Client: How does a nanobody grip a surface where acidic side chains sit among valines and prolines? The target is an agglutinin domain-containing protein from Pseudidiomarina aestuarii.

Target sequence: MEFLPKTIAYEGKTYSIHHLHPTNWVLKLSCGKEIKAFIQFRSHCYTDSKPPASREALLLYDLDGNARYFCTKRYRLSRRLKSWFLNWSGEICFLSPTERGHQHWIVVESDEGEQVKVVFKITPNIKDDEGVMIVVKTVHAYEWTKPPIYPDDDHLPFSVLVKGTAERQKPVPRKNRGGV

Starting nanobody: QVQLQESGGGLVQAGGSLRLSCAASGHTFIISTMGWFRQAPGKEREFVGAITWSGGSASYADSVKDRFTISRDNAKNTVYLEMNNLKPEDTAVYYCAAKLVPGRFIDEPDRYDYWGQGTQVTVSS

Structure prediction before any mutation:
């Protein structure tokens, strides 16, 4: 678990990080079932590995001690994460292998028309037999081809992923066979 | 990676009904929302309505609300636009479009990634 600050002071303004502190959401699936989700966030949701080109660089450190820089664009996008997750029931998410297992990602559109990649992990909630834990790892604008060309990699609907995780199944095939 | 084909257009008397179809093929699993738009001669494309690909939730422009219905046949990868009580001002080329990236603003043509060729609807008085 990464402990995030309450606020960040940057360029004479105060940015609240309250929306990225651990919380609980209720995910309503397309089948009508409701799943409780315990949500945690990583500092990559409001920091970038590269300093801003023409603005003050505010150095921060992530959980692993890597240098990061406060990013106002990622901060703005991070404020949309709750509404995006609550509306993803039927949307396709993709699987990427990591050093320690799997992470998932989906692309959404911001109100400004940006294509935004959200990366997260999901596991059964040890403290709630019917719930899940979600760690939102990063949110950032992503430059895709026009039109977007999605990879032919493993994928499944978010509702299927959530339901399967709550039921302690392994619902993430290498290639999805139709999903819902 | 997605192909769309409209069908079902034609000539109809005012007060009549038509059903348009939009058949999707290719990598249809990547579609988030299907939209219907129309364009009358000399005018910009106008939003008619949209339906979520998986959930079947539909939204409509005010000008067609209560007269038009959008539905999806899951087995056929096809979306329908049922148009009732048609008026001469409904005369236009009707397009279906696919939005791959989920987003809030479903009524903006520039946010759609793939388009059909269009089908003409003509409503005579």
């Amino acid at each position: 678990m990464e402990f995030l600050p309450k606020t960040i002071a940057y360029e004479g303004k105060t940015y609240s990080i309250h929306h990225l502190h651990p919380t609980n959401w209720v995910l309503k699936l397309s089948c009508g079932k409701e799943i409780k989700a315990f949500i945690q966030f990583r500092s990559h949701c409001y920091t970038d590995s590269k300093p801003p080109a023409s603005r003050e660089a505010l150095l921060l450190y992530d959980l692993d001690g890597n240098a990061r820089y406060f990013c106002t664009k990622r901060y703005r996008l991070s404020r949309r994460l709750k509404s995006w997750f609550l509306n993803w029931s039927g949307e396709i998410c993709f699987l990427s292998p990591t050093e320690r297992g799997h992470q998932h990602w989906i692309v959404v559109e911001s109100d400004e028309g940006e294509q935004v990649k959200v990366v997260f992990k999901i596991t059964p909630n040890i403290k709630d037999d019917e719930g899940v834990m979600i760690v939102v790892k990063t949110v950032h604008a992503y430059e895709w081809t026009k039109p977007p060309i999605y990879p032919d990699d493993d994928h499944l609907p978010f509702s299927v992923l959530v339901k399967g995780t709550a039921e302690r199944q392994k619902p993430v095939p290498r290639k999805n066979r139709g999903g819902v | 990676q997605v192909q769309l084909q409209e069908s079902g257009g034609g000539l109809v008397q005012a007060g009549g009904s038509l059903r348009l179809s939009c058949a999707a093929s290719g990598h249809t699993f990547i579609i988030s929302t299907m939209g219907w738009f129309r364009q009358a001669p000399g005018k910009e494309r106008e939003f008619v309505g949209a339906i979520t690909w998986s959930g079947g939730s539909a939204s409509y422009a005010d000008s067609v609300k209560d007269r038009f219905t959008i539905s999806r046949d899951n087995a056929k990868n096809t979306v329908y636009l049922e148009m009732n009580n048609l008026k001469p001002e409904d005369t236009a080329v009707y397009y279906c479009a696919a939005k791959l990236v989920p987003g809030r603003f479903i009524d903006e043509p520039d946010r759609y990634d793939y388009w059909g060729q269009g089908t003409q609807v003509t409503v005579s008085s």

Consultant: It must cover the nonpolar patches while leaving each charge a partner or access to water. At the start, its CDR3 loop lies along the target strand carrying Glu109, while CDR1 reaches target His155 and CDR2 meets target Gly90. All structures and binding outcomes here are computed predictions, not measurements.

Client: What does F29Y/G103M do?

Consultant: It ranks worse than the start. Binder Phe29 in CDR1 rests against target His155, and Gly103 in CDR3 grazes target Glu109. Both swaps add bulk, but the variant has no reliable pose, so crowding is only a guess.

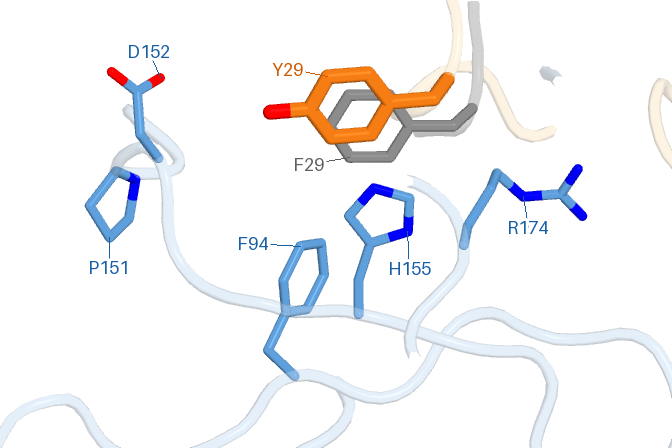
F29Y, with the old side chain gray, the new one orange, and target residues including Phe94 and His155 blue. Throughout, dashed lines are the polar contacts of just the one model drawn; a bond that most other predictions lack is treated as absent in the text.

Client: And V101R/R111H, both in CDR3?

Consultant: Predicted affinity falls steeply. Binder Val101 sits against target Val107, Val108, Glu109 and Gln115, while binder Arg111 forms a salt bridge with that glutamate. The new contacts are uncertain, but putting a charge on a partly nonpolar patch and replacing arginine with a mostly neutral histidine could both hurt.

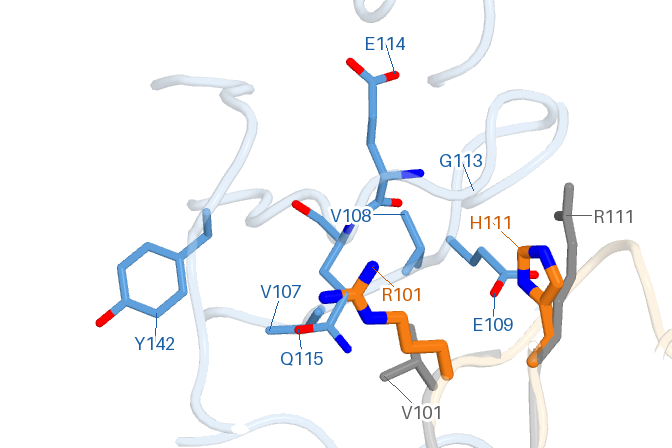
V101R/R111H laid onto the earlier pose, with target Val107, Val108 and Glu109.

Client: What about L100M/Y114L?

Consultant: That design is less likely to bind, by the model. In CDR3, Leu100 and Tyr114 lean on target Pro148 and Pro147, respectively. Aromatic rings stack well against proline, so losing tyrosine may matter, though the variant cannot be placed with confidence.

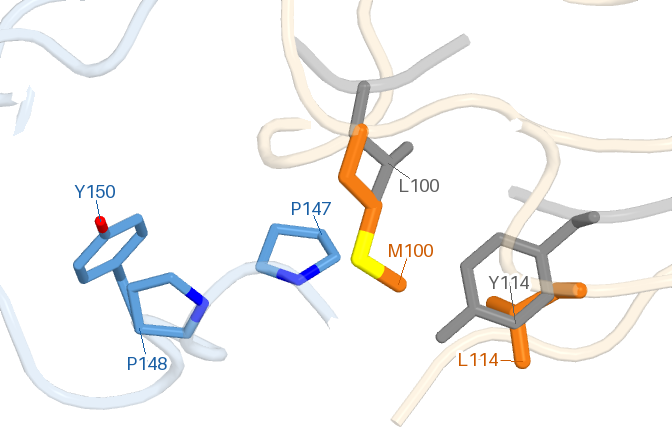
L100M/Y114L beside target Pro147, Pro148 and Tyr150.

Client: How does I30A/R111K fare?

Consultant: It ranks about the same, so the start remains the working design. Binder Ala30 touches target Tyr150, as isoleucine does. Binder Lys111 gives up arginine's bridge to target Glu109 and its backbone bonds, hydrogen-bonding to the target's Gly113 backbone instead. New bonds from binder His27 and Phe105 to target Asp152 and Glu109 may compensate.

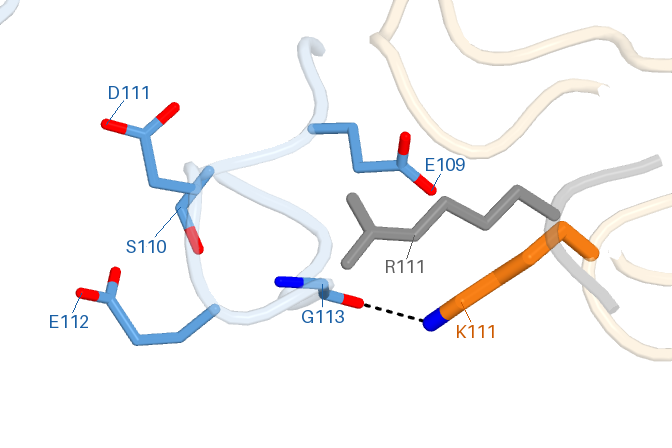
R111K with target Glu109 through Gly113.

Client: And G103S/Y114V?

Consultant: This one ranks far worse. The binder loses a flexible glycine beside target Glu109 and the ring that covers target Pro147. Either could unsettle CDR3, but there is no dependable pose to show how.

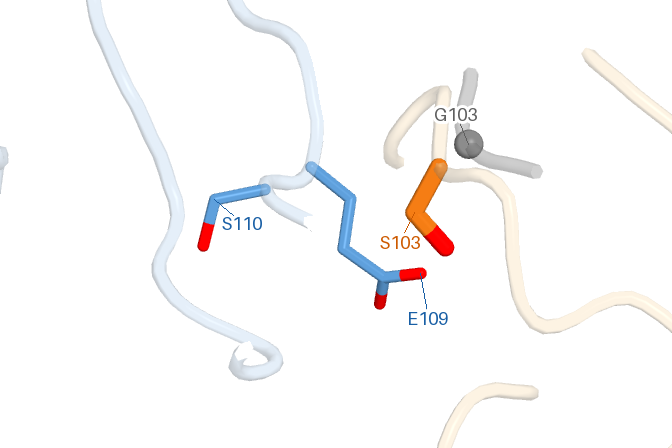
G103S laid onto the earlier pose, near target Glu109 and Ser110.

Client: What happens with T52K/R104K?

Consultant: Predicted affinity rises, and this becomes the working design. In CDR2, Thr52 has no lasting contact, whereas the longer, positive Lys52 forms a salt bridge with target Glu91. In CDR3, Lys104 keeps arginine's bridge to target Asp111 and also rests against it. The added charge pair is a plausible cause, though the swaps arrive together.

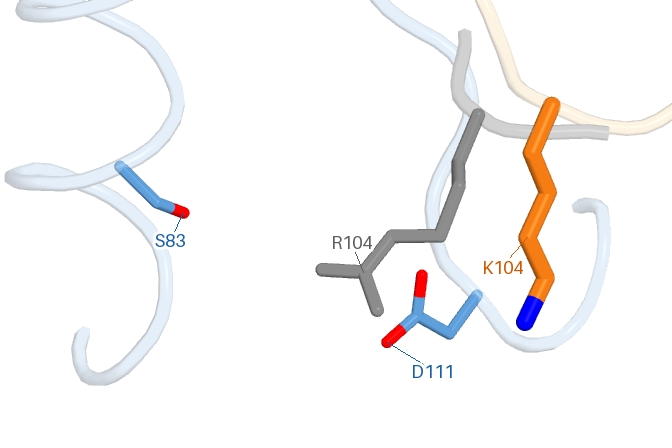
R104K with target Ser83 and Asp111.

Client: From there, what of S32N/L100P?

Consultant: By the model, it is much less likely to bind. Binder Asn32 hydrogen-bonds to target Glu91, which serine only brushes in the working design. Binder Leu100 has no steady contact at this stage, and proline just grazes target Tyr150. Elsewhere, binder Lys104 loses its salt bridge and binder Tyr114 leaves target Pro147, so proline's rigid backbone may be reshaping CDR3.

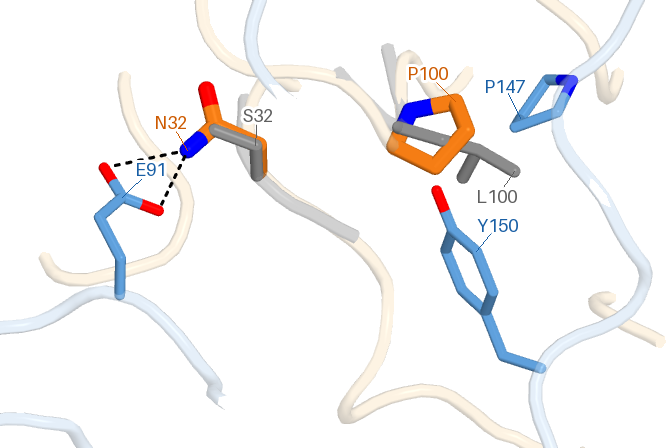
S32N/L100P with target Glu91, Pro147 and Tyr150.

Client: How about F29S/D110Q?

Consultant: It ranks better, and both swaps join the working design. Binder Ser29 hydrogen-bonds to target His155, replacing phenylalanine's packing against target Phe94 and His155. In CDR3, Gln110 gains a backbone hydrogen bond with target Lys146, where aspartate has no stable partner. Binder Ile30 also settles against target Ile92 and His155, perhaps using the space freed, and binder Ser54 bonds to the target's Gly90 backbone. The gain comes despite binder Lys104 losing its bridge.

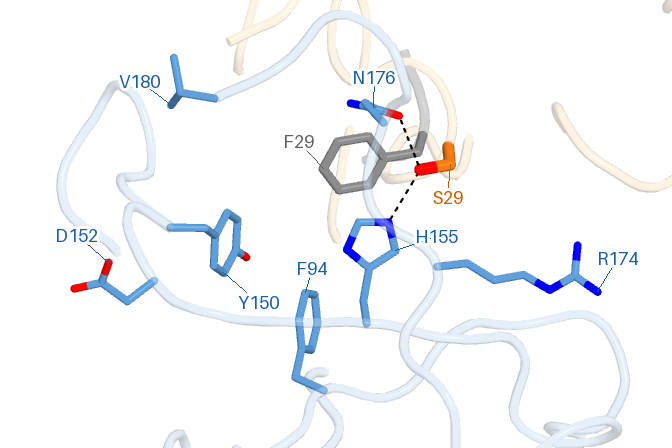
F29S among target residues including Phe94, Tyr150 and His155.

Client: What does V101L/D113E give?

Consultant: A large fall in predicted affinity. Each CDR3 side chain grows by just one carbon. Binder Leu101 trades valine's contacts with target Val108 and Trp144 for Gln115. Binder Glu113 loses aspartate's salt bridge to target Lys146 and its contact with Pro148. Keeping the chemistry seems insufficient when the length changes.

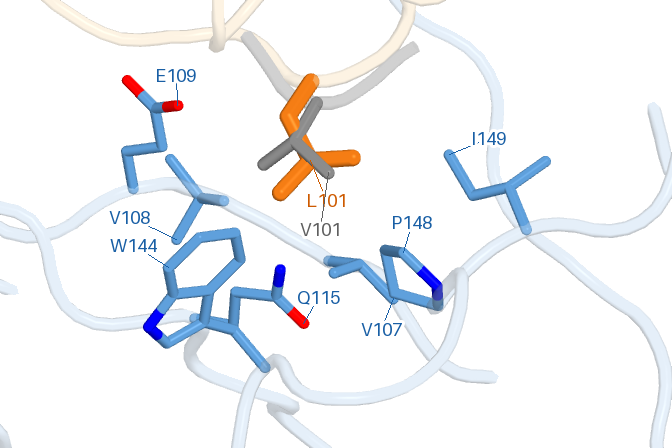
V101L with target Val107, Val108, Glu109, Gln115 and Trp144.

Client: And S29F/Q110E?

Consultant: That ranks worse than the working design. Binder Phe29 lies against target Ile92 and His155, but serine's hydrogen bond disappears and binder Ile30 loses those same partners, suggesting that the neighbors compete. Binder Glu110 also lacks glutamine's backbone bond to target Lys146.

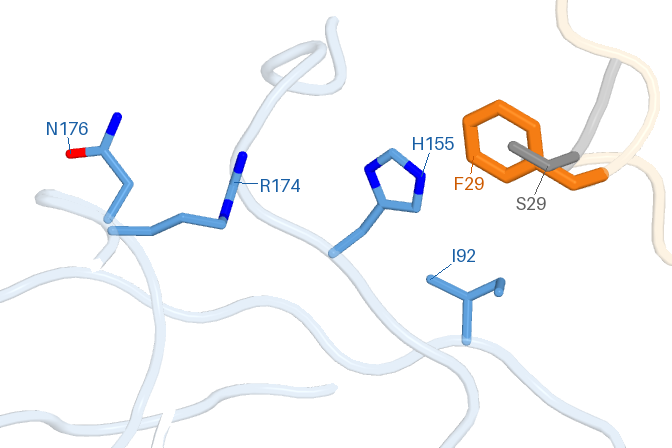
S29F beside target Ile92 and His155.

Client: Where does S29N/P102T land?

Consultant: It is far less likely to bind, by the model. Binder Asn29 touches target His155 without serine's hydrogen bond. In CDR3, Thr102 keeps proline's backbone pairing with target Glu109 and adds a bond to target Glu91, but loses the contact with target Trp88. Proline's ring may supply packing and stiffness that a polar bond cannot replace, although either swap could be responsible.

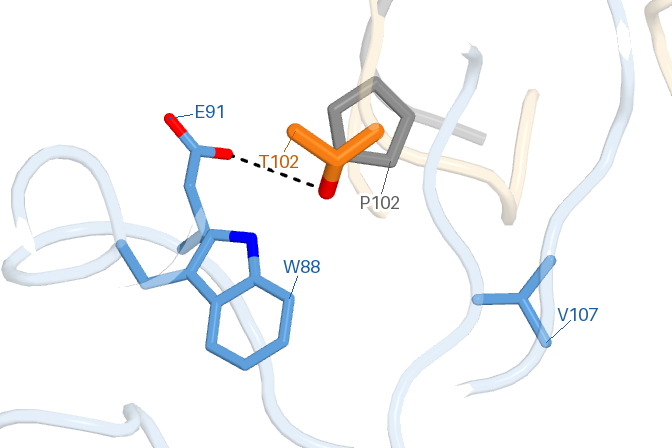
P102T with target Trp88, Glu91 and Val107.

Client: What about R111Y/D113R?

Consultant: Predicted affinity falls sharply. Binder Arg111 pairs with target Glu109, and binder Asp113 with target Lys146. The swaps remove one charge and reverse the other. No trustworthy pose emerges, but lost bridges and repulsion from the lysine are reasonable suspects.

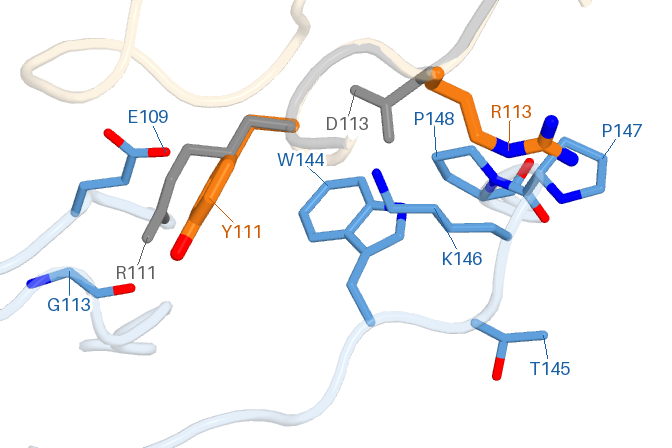
R111Y/D113R laid onto the earlier pose, with target Glu109, Gly113 and Lys146.

Client: And I30L/S32L, in CDR1?

Consultant: The design ranks much worse. Binder Ile30 fits against target Ile92, Tyr150 and His155, while binder Ser32 skims target Glu91. Leucine branches differently from isoleucine and, in place of serine, brings greasy bulk near an acid. Either might spoil the fit, but the variant's placement is uncertain.

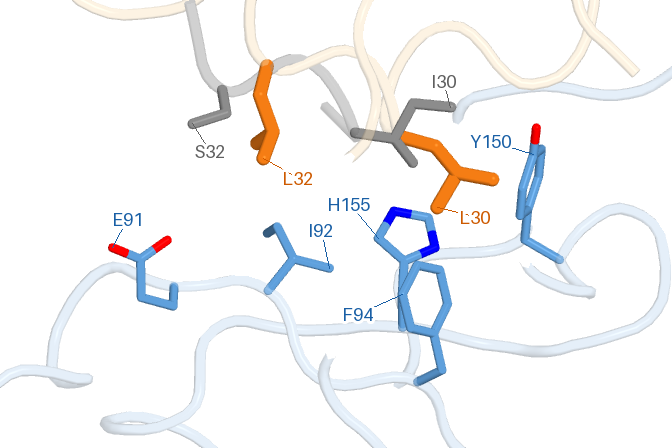
I30L/S32L with target Glu91, Ile92, Tyr150 and His155.

Client: How does S54R/I106V do?

Consultant: It is more likely to bind, by the model, and becomes the working design. In CDR2, Arg54 keeps serine's hydrogen bond to the target's Gly90 backbone and adds a salt bridge to target Glu91. Neither isoleucine nor valine at CDR3 position 106 steadily touches the target. The bridge is the likelier explanation, though an indirect effect of valine remains possible.

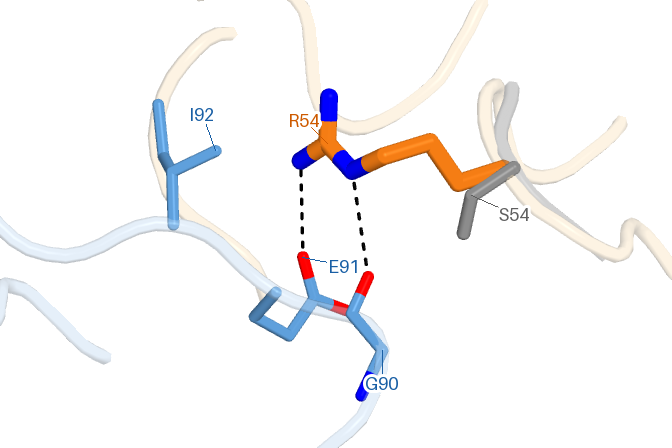
S54R with target Gly90, Glu91 and Ile92.

Client: And R54L/F105N?

Consultant: Here predicted affinity falls a long way. Binder Leu54 touches target Gly90 and Pro157 but gives up arginine's hydrogen bond and bridge. In CDR3, Phe105 spreads over target Glu109, Asp111, Glu112 and Gly113, with a backbone bond to Glu109, whereas asparagine makes only glancing contact there. Both losses may contribute.

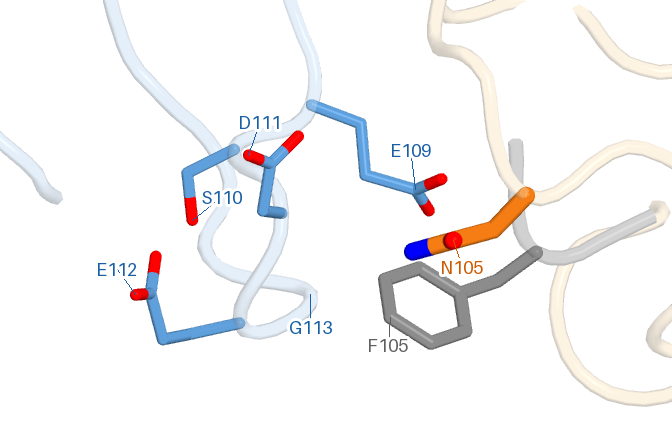
F105N with target Glu109 through Gly113.

Client: Which design is best overall?

Consultant: The one carrying F29S/T52K/S54R/R104K/I106V/D110Q. It ranks far better than the start, and its interface is predicted with confidence.

Its sequence: QVQLQESGGGLVQAGGSLRLSCAASGHTSIISTMGWFRQAPGKEREFVGAIKWRGGSASYADSVKDRFTISRDNAKNTVYLEMNNLKPEDTAVYYCAAKLVPGKFVDEPQRYDYWGQGTQVTVSS

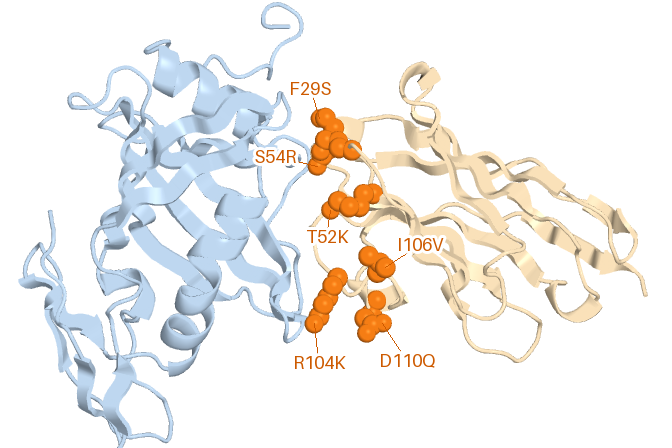
The whole final complex, with the target pale blue, the binder pale orange and side chains that differ from the start as orange spheres.

Client: So what does this target want from a binder?

Consultant: The predictions favor positive side chains facing its acids: binder Lys52 and Arg54 at target Glu91, and binder Lys99 and Arg111 at target Glu109, although losing the Arg111 bridge is tolerated in one design. They favor a closely fitted CDR3, with compact Val101 on the target's valines, Pro102 against target Trp88, and aromatic Phe105 over the acidic loop. In CDR1, they favor small, polar Ser29 bonding to target His155, beside Ile30 on target Ile92.

Designs rank worse when they enlarge binder Val101 or Gly103, put proline at position 100, replace Pro102 or Asp113, or remove the ring of Phe105 or Tyr114. Those are the swaps to avoid, with the caution that each is judged alongside a second change.